# Editing a minibinder against a Streptomyces nucleic acid-binding protein

Target sequence: MSTDFPDDLVQLQRDLHATTADLKAFLDQHPGSPEPTDGWTDRPGEGYWRDRQREPSPGWSDDDKAREQELRQQLLDLIDQVHTHPYWESLTGPDLVKARMKLKHVDDEPDEG

Starting binder: SEEEKVKKAVIKVMKNNKILRDLFPDFSEPTLIFLIRIVLYYIREIAGEEVRDLSPERLEKLTAEALLLYANGPDSEFKEVIKANQ

Here is the predicted structure of the unmutated complex.
Amino acid sequence: MSTDFPDDLVQLQRDLHATTADLKAFLDQHPGSPEPTDGWTDRPGEGYWRDRQREPSPGWSDDDKAREQELRQQLLDLIDQVHTHPYWESLTGPDLVKARMKLKHVDDEPDEG
Amino acid sequence: SEEEKVKKAVIKVMKNNKILRDLFPDFSEPTLIFLIRIVLYYIREIAGEEVRDLSPERLEKLTAEALLLYANGPDSEFKEVIKANQ
């Protein structure tokens, strides 16, 4: 598995995948926005029926906002650590893109092709 | 429109983000159109927000996050957008 990439780089990518899953799970459990919003109706001026609407959001607790920020910061830090890894120093342009595609699919089941 | 706001944010983020410039060296019109769809999906379906409710600053933040996640993270988060674009 890691014969094409250094073990520490593979671990960074796996940590990135895990943090992505954690962020998505967090967001799935917290609908709306971290800050309060007023809500709206897509069909202005029509008094009888609404086609689309968004409920007002009360915002999130300070703990939930802090947790989301922590997850987003962890994600961004991991992306930066992957991208600044010395392994990439000799790769540019399409070669870098191709190698990054291989790494980000490290846990995927390969397609026959 | 929401798509125009997102288009402007994508262009600005791509200009200002070294990681994204490195990973999208050929930033063509078809690529731009696809990246707009990625960002809209992220905002609406993953973050659960709406473009019309976002400040310009939060729109740029979420745009950068969507693009960085697409470029560096697992494809599984964006499979529906990727399939629809084929």

The target is a nucleic acid-binding protein from Streptomyces, or possibly one domain of it, and the binder is a helical protein of 86 residues. All structures and outcomes here are computed predictions, and real binding may differ.

## The site

The binder's fourth helix lies along the target's helices, meeting Thr20, Arg72 and Ile79, while its second helix sits against target His83 and Arg100. The binder loop from Gly48 to Asp53 meets a loop region of the target that carries Trp40, Asp42 and Arg54. At the other end of the site, binder Asp75 reaches target Lys104 and His105.

## Candidate 1: Arg52 to lysine, Ala71 to valine

With lysine in place of Arg52 and valine in place of Ala71, the binder is predicted to bind more weakly, so the starting design remains the running best. In the binder loop, arginine rests against target Trp40 and forms a salt bridge with target Asp42. Lysine keeps the ring contact but loses the bridge, which suggests that reach and shape matter as well as charge. Binder position 71 only grazes target Lys104 either way, and binder Asp22 loses its hold on target His83. Neither edit can be blamed alone.

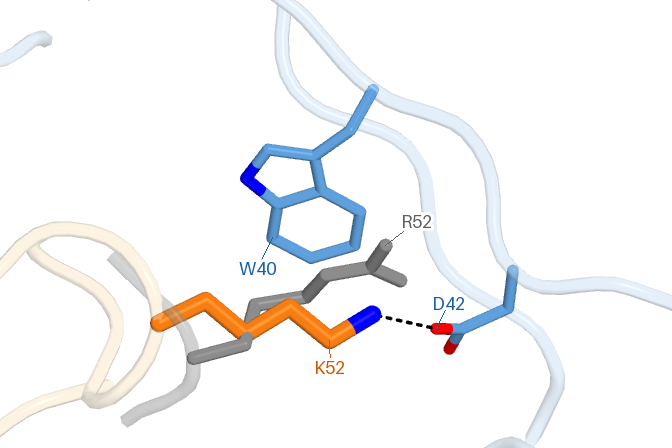
Lysine in place of Arg52 near target Trp40 and Asp42, with the old side chain gray, the new one orange and target residues blue. Dashes in these pictures mark polar contacts in a single prediction; only those that persist from model to model count as bonds in the text.

## Candidate 2: Ala47 to asparagine

Asparagine in place of Ala47 is predicted to bind more tightly and gives a new running best. Alanine, at the end of the third helix, only brushes target Leu27 and Gly32. Asparagine forms a hydrogen bond with target Arg72. An amide oxygen is a natural acceptor for arginine, and this bond probably explains the gain.

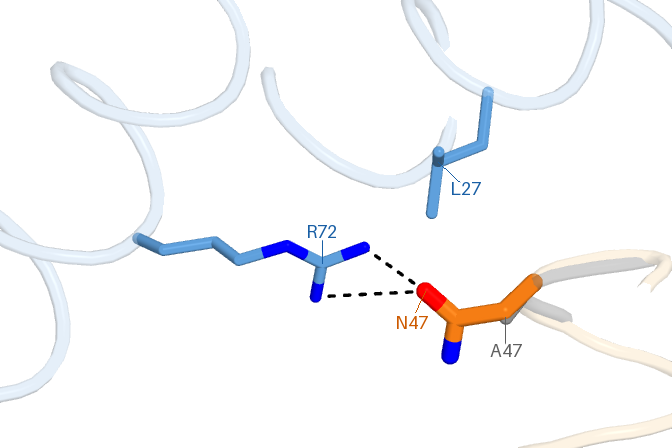
Asparagine in place of Ala47, with target Leu27 and Arg72.

## Candidate 3: Ile36 to threonine, Lys61 to methionine

Threonine in place of Ile36 and methionine in place of Lys61 leave predicted binding about the same, and the pair is not kept. Position 36, in the third helix, has no lasting contact with the target in either form. In the fourth helix, Met61 lies against target Arg72, which lysine scarcely reached. Binder Tyr42 and Asn72, however, lose their hydrogen bonds to target Arg72 and Arg100 respectively, so gains and losses may cancel.

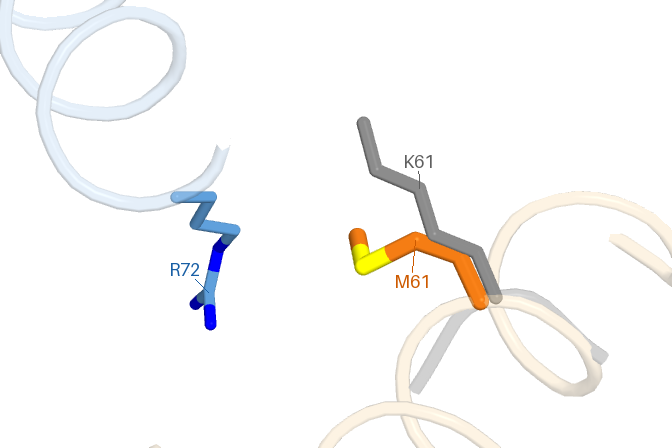
Methionine in place of Lys61, with target Arg72.

## Candidate 4: Asp22 to asparagine, Arg52 to leucine

This candidate has asparagine in place of Asp22 and leucine in place of Arg52. It is predicted to bind more weakly and is dropped. Binder Asp22 sits against target His83 and hydrogen-bonds to it, whereas the neutral amide hardly meets it. Leucine gives up arginine's contacts with target Trp40 and Asp42 for a glancing touch on target Arg43. Either loss could account for the result.

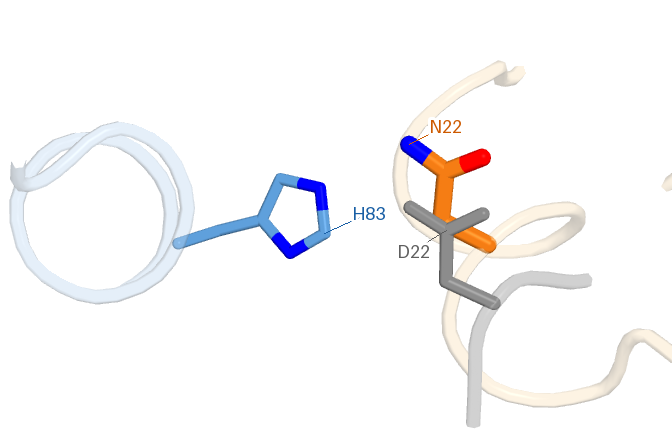
Asparagine in place of Asp22, with target His83.

## Candidate 5: Asp53 to asparagine

Asparagine in place of Asp53 weakens predicted binding, and the running best stands. The loop aspartate hydrogen-bonds to target Trp40, while asparagine finds no stable partner. The backbone bond from binder Gly48 to target Arg54 also disappears. Since the two side chains are similar in size, the carboxylate itself seems to help seat this loop.

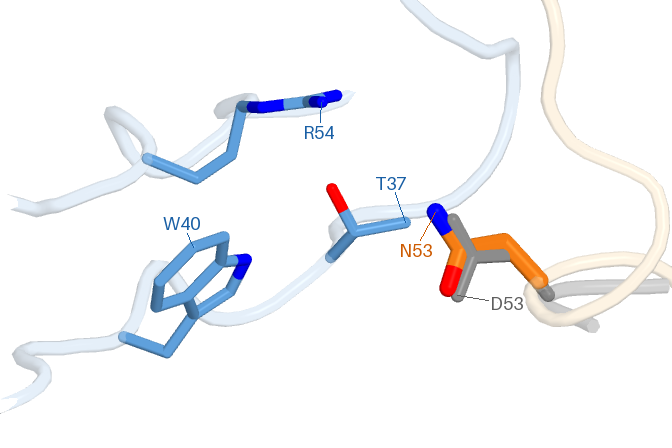
Asparagine in place of Asp53, with target Thr37, Trp40 and Arg54.

## Candidate 6: Arg44 to tyrosine

With tyrosine in place of Arg44, the binder is predicted to bind about as tightly as before, and the edit is set aside. This third-helix arginine sits near the target's Arg52, another positive charge. Tyrosine removes that pairing and leans on target Trp49. Both changes look helpful, so the contacts do not explain the flat outcome.

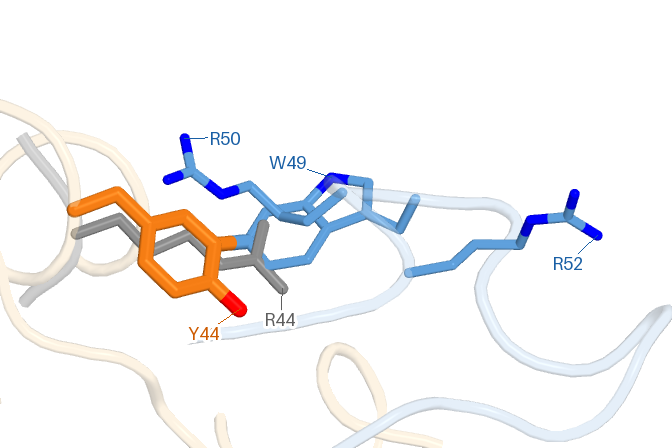
Tyrosine in place of Arg44, with target Trp49, Arg50 and Arg52.

## Candidate 7: Glu2 to arginine

Arginine in place of Glu2 makes little difference to predicted binding and is not retained. The glutamate, in the first helix, just skims the target's Arg52, and arginine makes no persistent contact. A charge reversal is apparently tolerated at this fringe of the site.

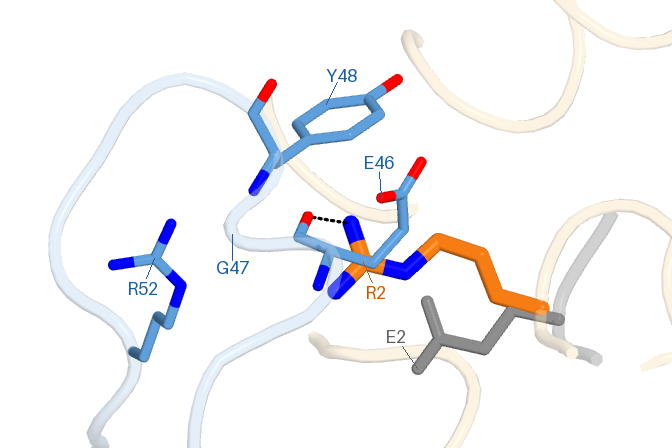
Arginine in place of Glu2, with target Glu46, Tyr48 and Arg52.

## Candidate 8: Pro74 to asparagine

The candidate with asparagine in place of Pro74 is predicted to bind more tightly and becomes the running best. In the loop before the fifth helix, proline touches target His17 and Thr20, and asparagine keeps only His17. Elsewhere, binder Asp53 gains a salt bridge to target Arg54 and the second helix adds contact with target Asp80 and His83, while binder Asn72 loses its bond to target Arg100. A freer backbone may let the binder resettle, but the local contacts offer no clear cause.

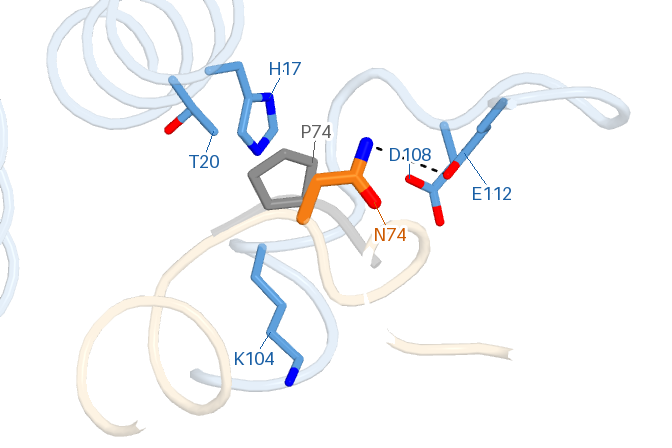
Asparagine in place of Pro74, with target His17, Thr20 and Lys104.

## Candidate 9: Ala9 to valine

Predicted binding is essentially unchanged by valine in place of Ala9, so alanine stays. Neither side chain engages the target from this first-helix position. Binder Ile19 loses contact with target Asp80, at no evident cost.

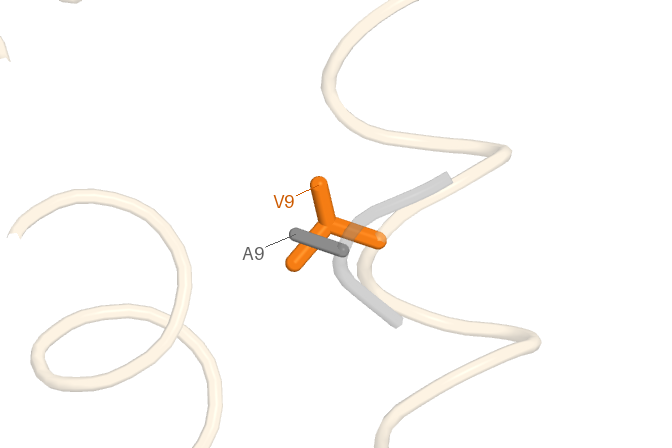
Valine in place of Ala9, with no target residue near enough to show.

## Candidate 10: Leu23 to tyrosine, Lys61 to methionine, Asn72 to valine, Glu77 to leucine

Here the binder has tyrosine in place of Leu23, methionine in place of Lys61, valine in place of Asn72 and leucine in place of Glu77. It is predicted to bind more tightly, and all four edits pass into the running best.

Binder Tyr23 stays against target Arg100 and adds a hydrogen bond to it, though leucine's contact with target His83 goes. Met61 lies along target Arg72 without lysine's repelling charge. Val72 preserves the backbone bond to target Gln13 and extends nonpolar contact from target Ile79 to Val82. Leu77 exchanges a salt bridge with target Lys24 for contact with target Thr20. A better nonpolar fit is a plausible reason, but no single edit can take the credit.

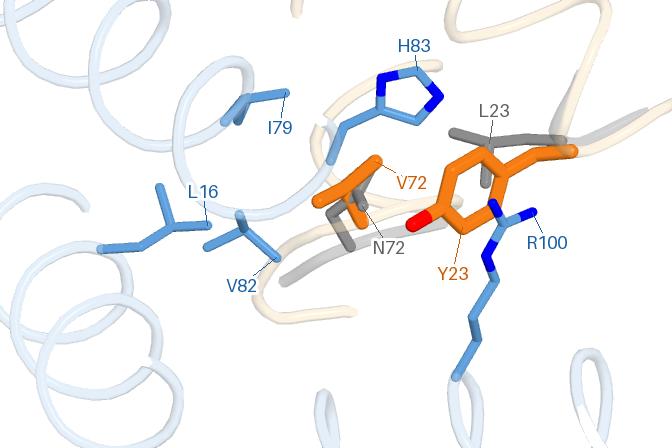
Valine in place of Asn72 and tyrosine in place of Leu23, with target Ile79, Val82, His83 and Arg100.

## Candidate 11: Asp53 to arginine

Arginine in place of Asp53 is predicted to bind more weakly and is discarded. The hydrogen bond to target Trp40 gives way to faint contact with target Asp38 and Trp40. A new salt bridge from binder Glu45 to the target's Arg52 evidently does not compensate. Asparagine lost the same hydrogen bond, which strengthens the inference that a short, acidic acceptor suits this position.

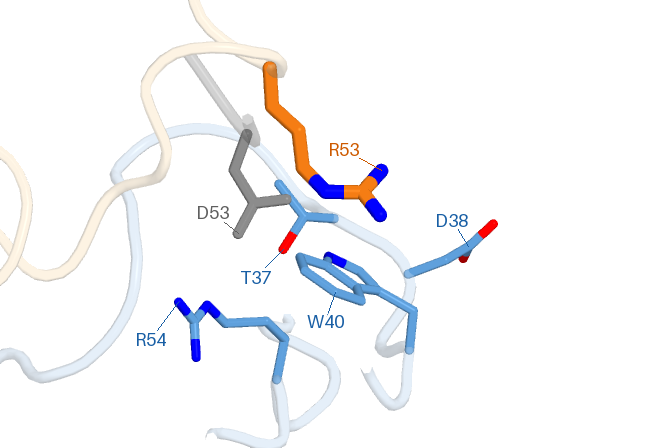
Arginine in place of Asp53, with target Asp38, Trp40 and Arg54.

## Candidate 12: Tyr23 and Asp75 to glutamate

Putting glutamate in place of both Tyr23 and Asp75 weakens predicted binding, and neither edit is kept. Binder Glu23 forms a salt bridge with target Arg100 but lacks the ring that lay against it. Binder Glu75 still pairs with target Lys104, yet touches target His105 without aspartate's hydrogen bond. The lost ring, the longer acid or both may be responsible.

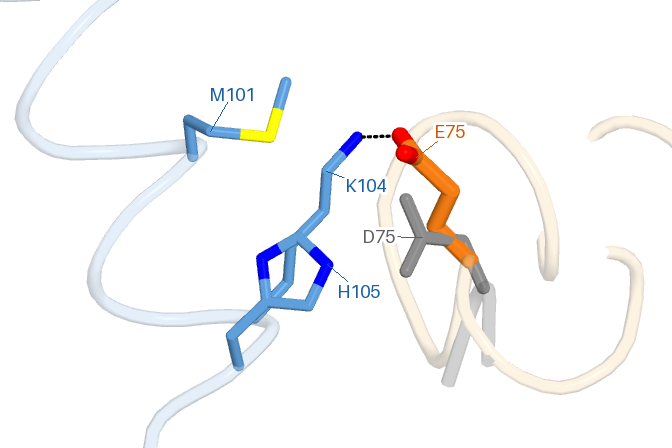
Glutamate in place of Asp75, with target Met101, Lys104 and His105.

## Candidate 13: Gly73 to serine

Serine in place of Gly73 leaves predicted binding level, so the running best keeps glycine. The loop glycine is only loosely in touch with the target. Serine makes backbone hydrogen bonds to target Gln13 and His17, bonds to Thr20 and rests on Leu16. Binder Asp75 meanwhile loses its salt bridge to target Lys104, which may offset these additions.

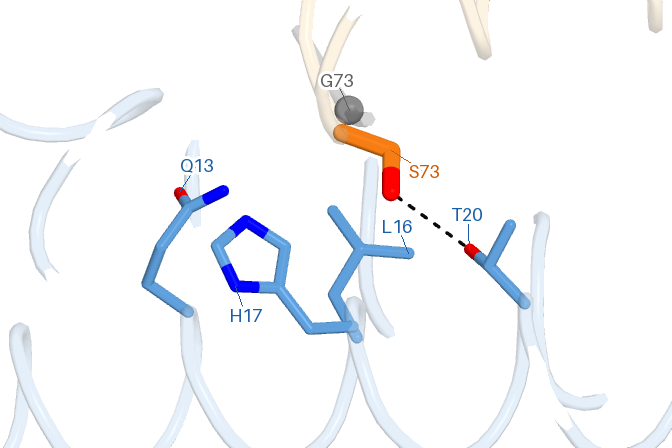
Serine in place of Gly73, with target Gln13, Leu16, His17 and Thr20.

## Candidate 14: Leu35 to phenylalanine, Glu65 to methionine

With phenylalanine in place of Leu35 and methionine in place of Glu65, the binder is predicted to bind more tightly, and both edits join the running best. In the fourth helix, Met65 gives up glutamate's salt bridge to target Arg72, still lies against that residue and target Leu75, and now reaches target Leu76. A flexible nonpolar chain should suit these leucines. Binder Tyr42 regains its bond to target Arg72, and target Arg100 trades its hydrogen bond with binder Tyr23 for a salt bridge with binder Asp22. Position 35 stays out of the interface, though an indirect contribution cannot be excluded.

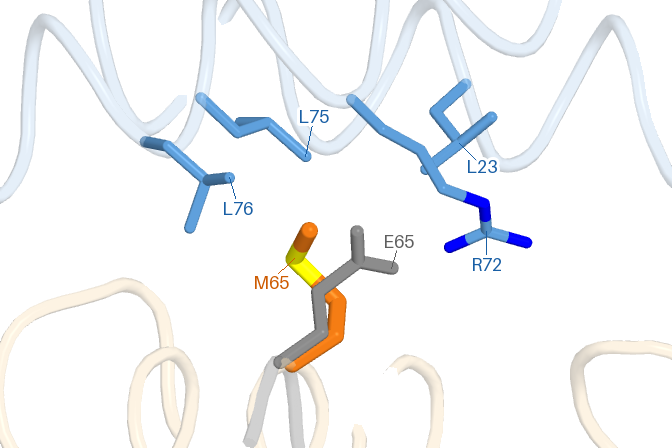
Methionine in place of Glu65, with target Arg72, Leu75 and Leu76.

## Candidate 15: Asn74 to proline

Proline in place of Asn74 is predicted to bind about equally well, and asparagine remains. Proline keeps the contact with target His17 and recovers the one with target Thr20, while binder Glu49 comes near the like charge of target Glu68. This reverses the edit of candidate 8 without reversing its gain, so asparagine's advantage may depend on the surrounding sequence.

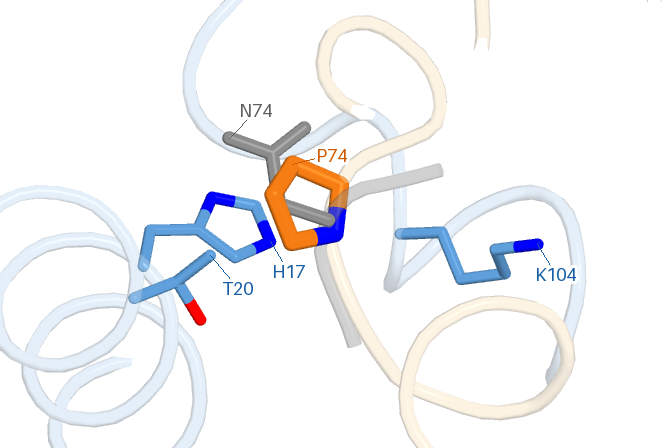
Proline in place of Asn74, with target His17, Thr20 and Lys104.

## Candidate 16: Tyr23 to tryptophan, Leu69 to lysine

Tryptophan in place of Tyr23, together with lysine in place of Leu69, is predicted to bind more weakly and is not carried forward. Tryptophan stays against target His83 and Arg100 and hydrogen-bonds to the histidine, but binder Asp22 loses its own bond there. Binder Lys69 meets target Thr20, where leucine met target Leu75. The larger ring may disturb its neighbor, or a charge may fit poorly along this nonpolar stretch.

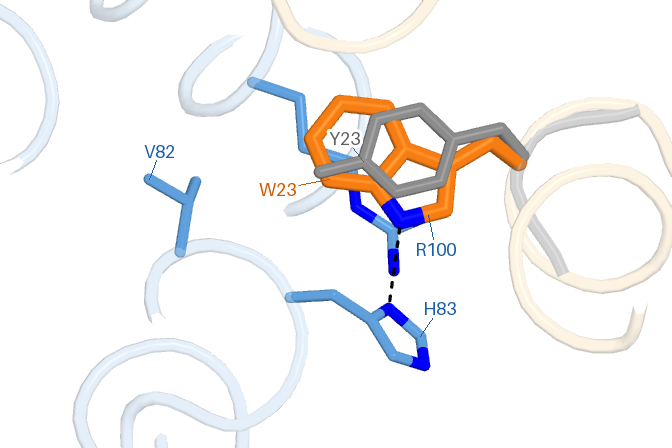
Tryptophan in place of Tyr23, with target Val82, His83 and Arg100.

## Candidate 17: Tyr42 to phenylalanine, Arg58 to leucine

Weaker binding is predicted with phenylalanine in place of Tyr42 and leucine in place of Arg58, and the running best is unchanged. Phenylalanine lacks the hydroxyl that bonds the third helix to target Arg72. In the fourth helix, leucine loses arginine's contact with target Pro34 and its salt bridge to target Glu68. Removing a positive charge near target Arg72 apparently does not repay these losses, whose separate costs are unknown.

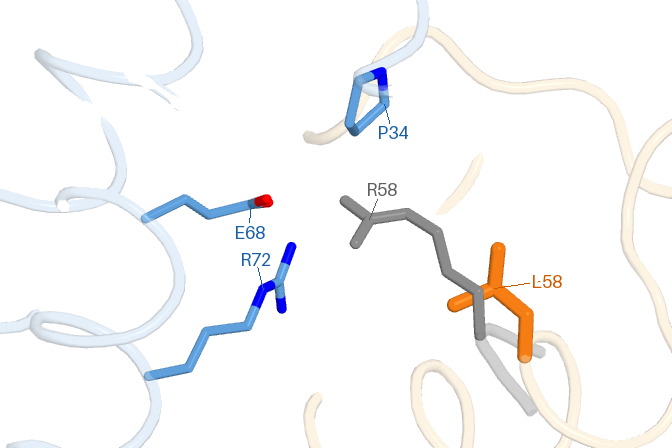
Leucine in place of Arg58, with target Pro34, Glu68 and Arg72.

## The final design

The overall best is candidate 14, which has a confidently modelled interface and is predicted to bind far more tightly than the start. Its edited residues are Tyr23, Phe35, Asn47, Met61, Met65, Val72, Asn74 and Leu77.

Final binder: SEEEKVKKAVIKVMKNNKILRDYFPDFSEPTLIFFIRIVLYYIREINGEEVRDLSPERLEMLTAMALLLYAVGNDSLFKEVIKANQ

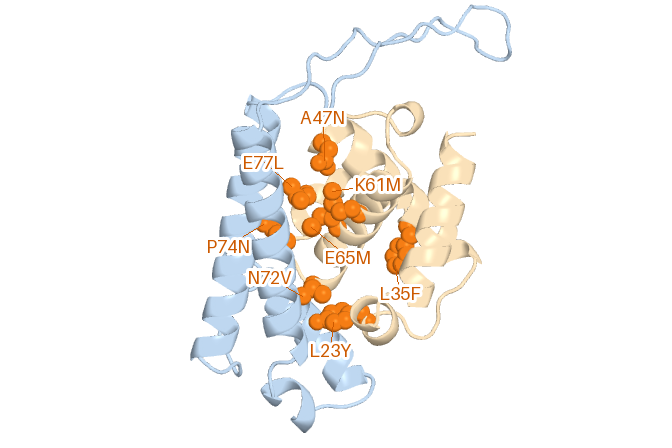
The whole final complex, with the target pale blue, the binder pale orange and side chains that differ from the start as orange spheres.

## What this target wants

Along the binder's fourth helix, the predictions favor nonpolar side chains: methionine at 61 and 65, leucine at 68 and 69, and valine at 72. These cover target Arg72, Leu75, Leu76, Ile79 and Val82, although the evidence comes from grouped edits. Target Arg72 also takes neutral hydrogen-bond partners, binder Tyr42 and Asn47, the latter supported by an edit made alone.

Around that core, the predictions favor specific polar partners. The clearest is aspartate at binder position 53, facing target Trp40 and Arg54. Grouped edits also support arginine at 52 for target Trp40 and Asp42, arginine at 58 for target Glu68, and aspartate at 75 for target Lys104 and His105. Binder Asp22 and Tyr23 together suit target His83 and Arg100.

The predictions argue against neutralizing or reversing the charge at binder position 53, and they suggest caution even with close substitutes for the other polar partners. The edits at binder positions 2, 9, 44 and 73 offer little, even where they add contacts.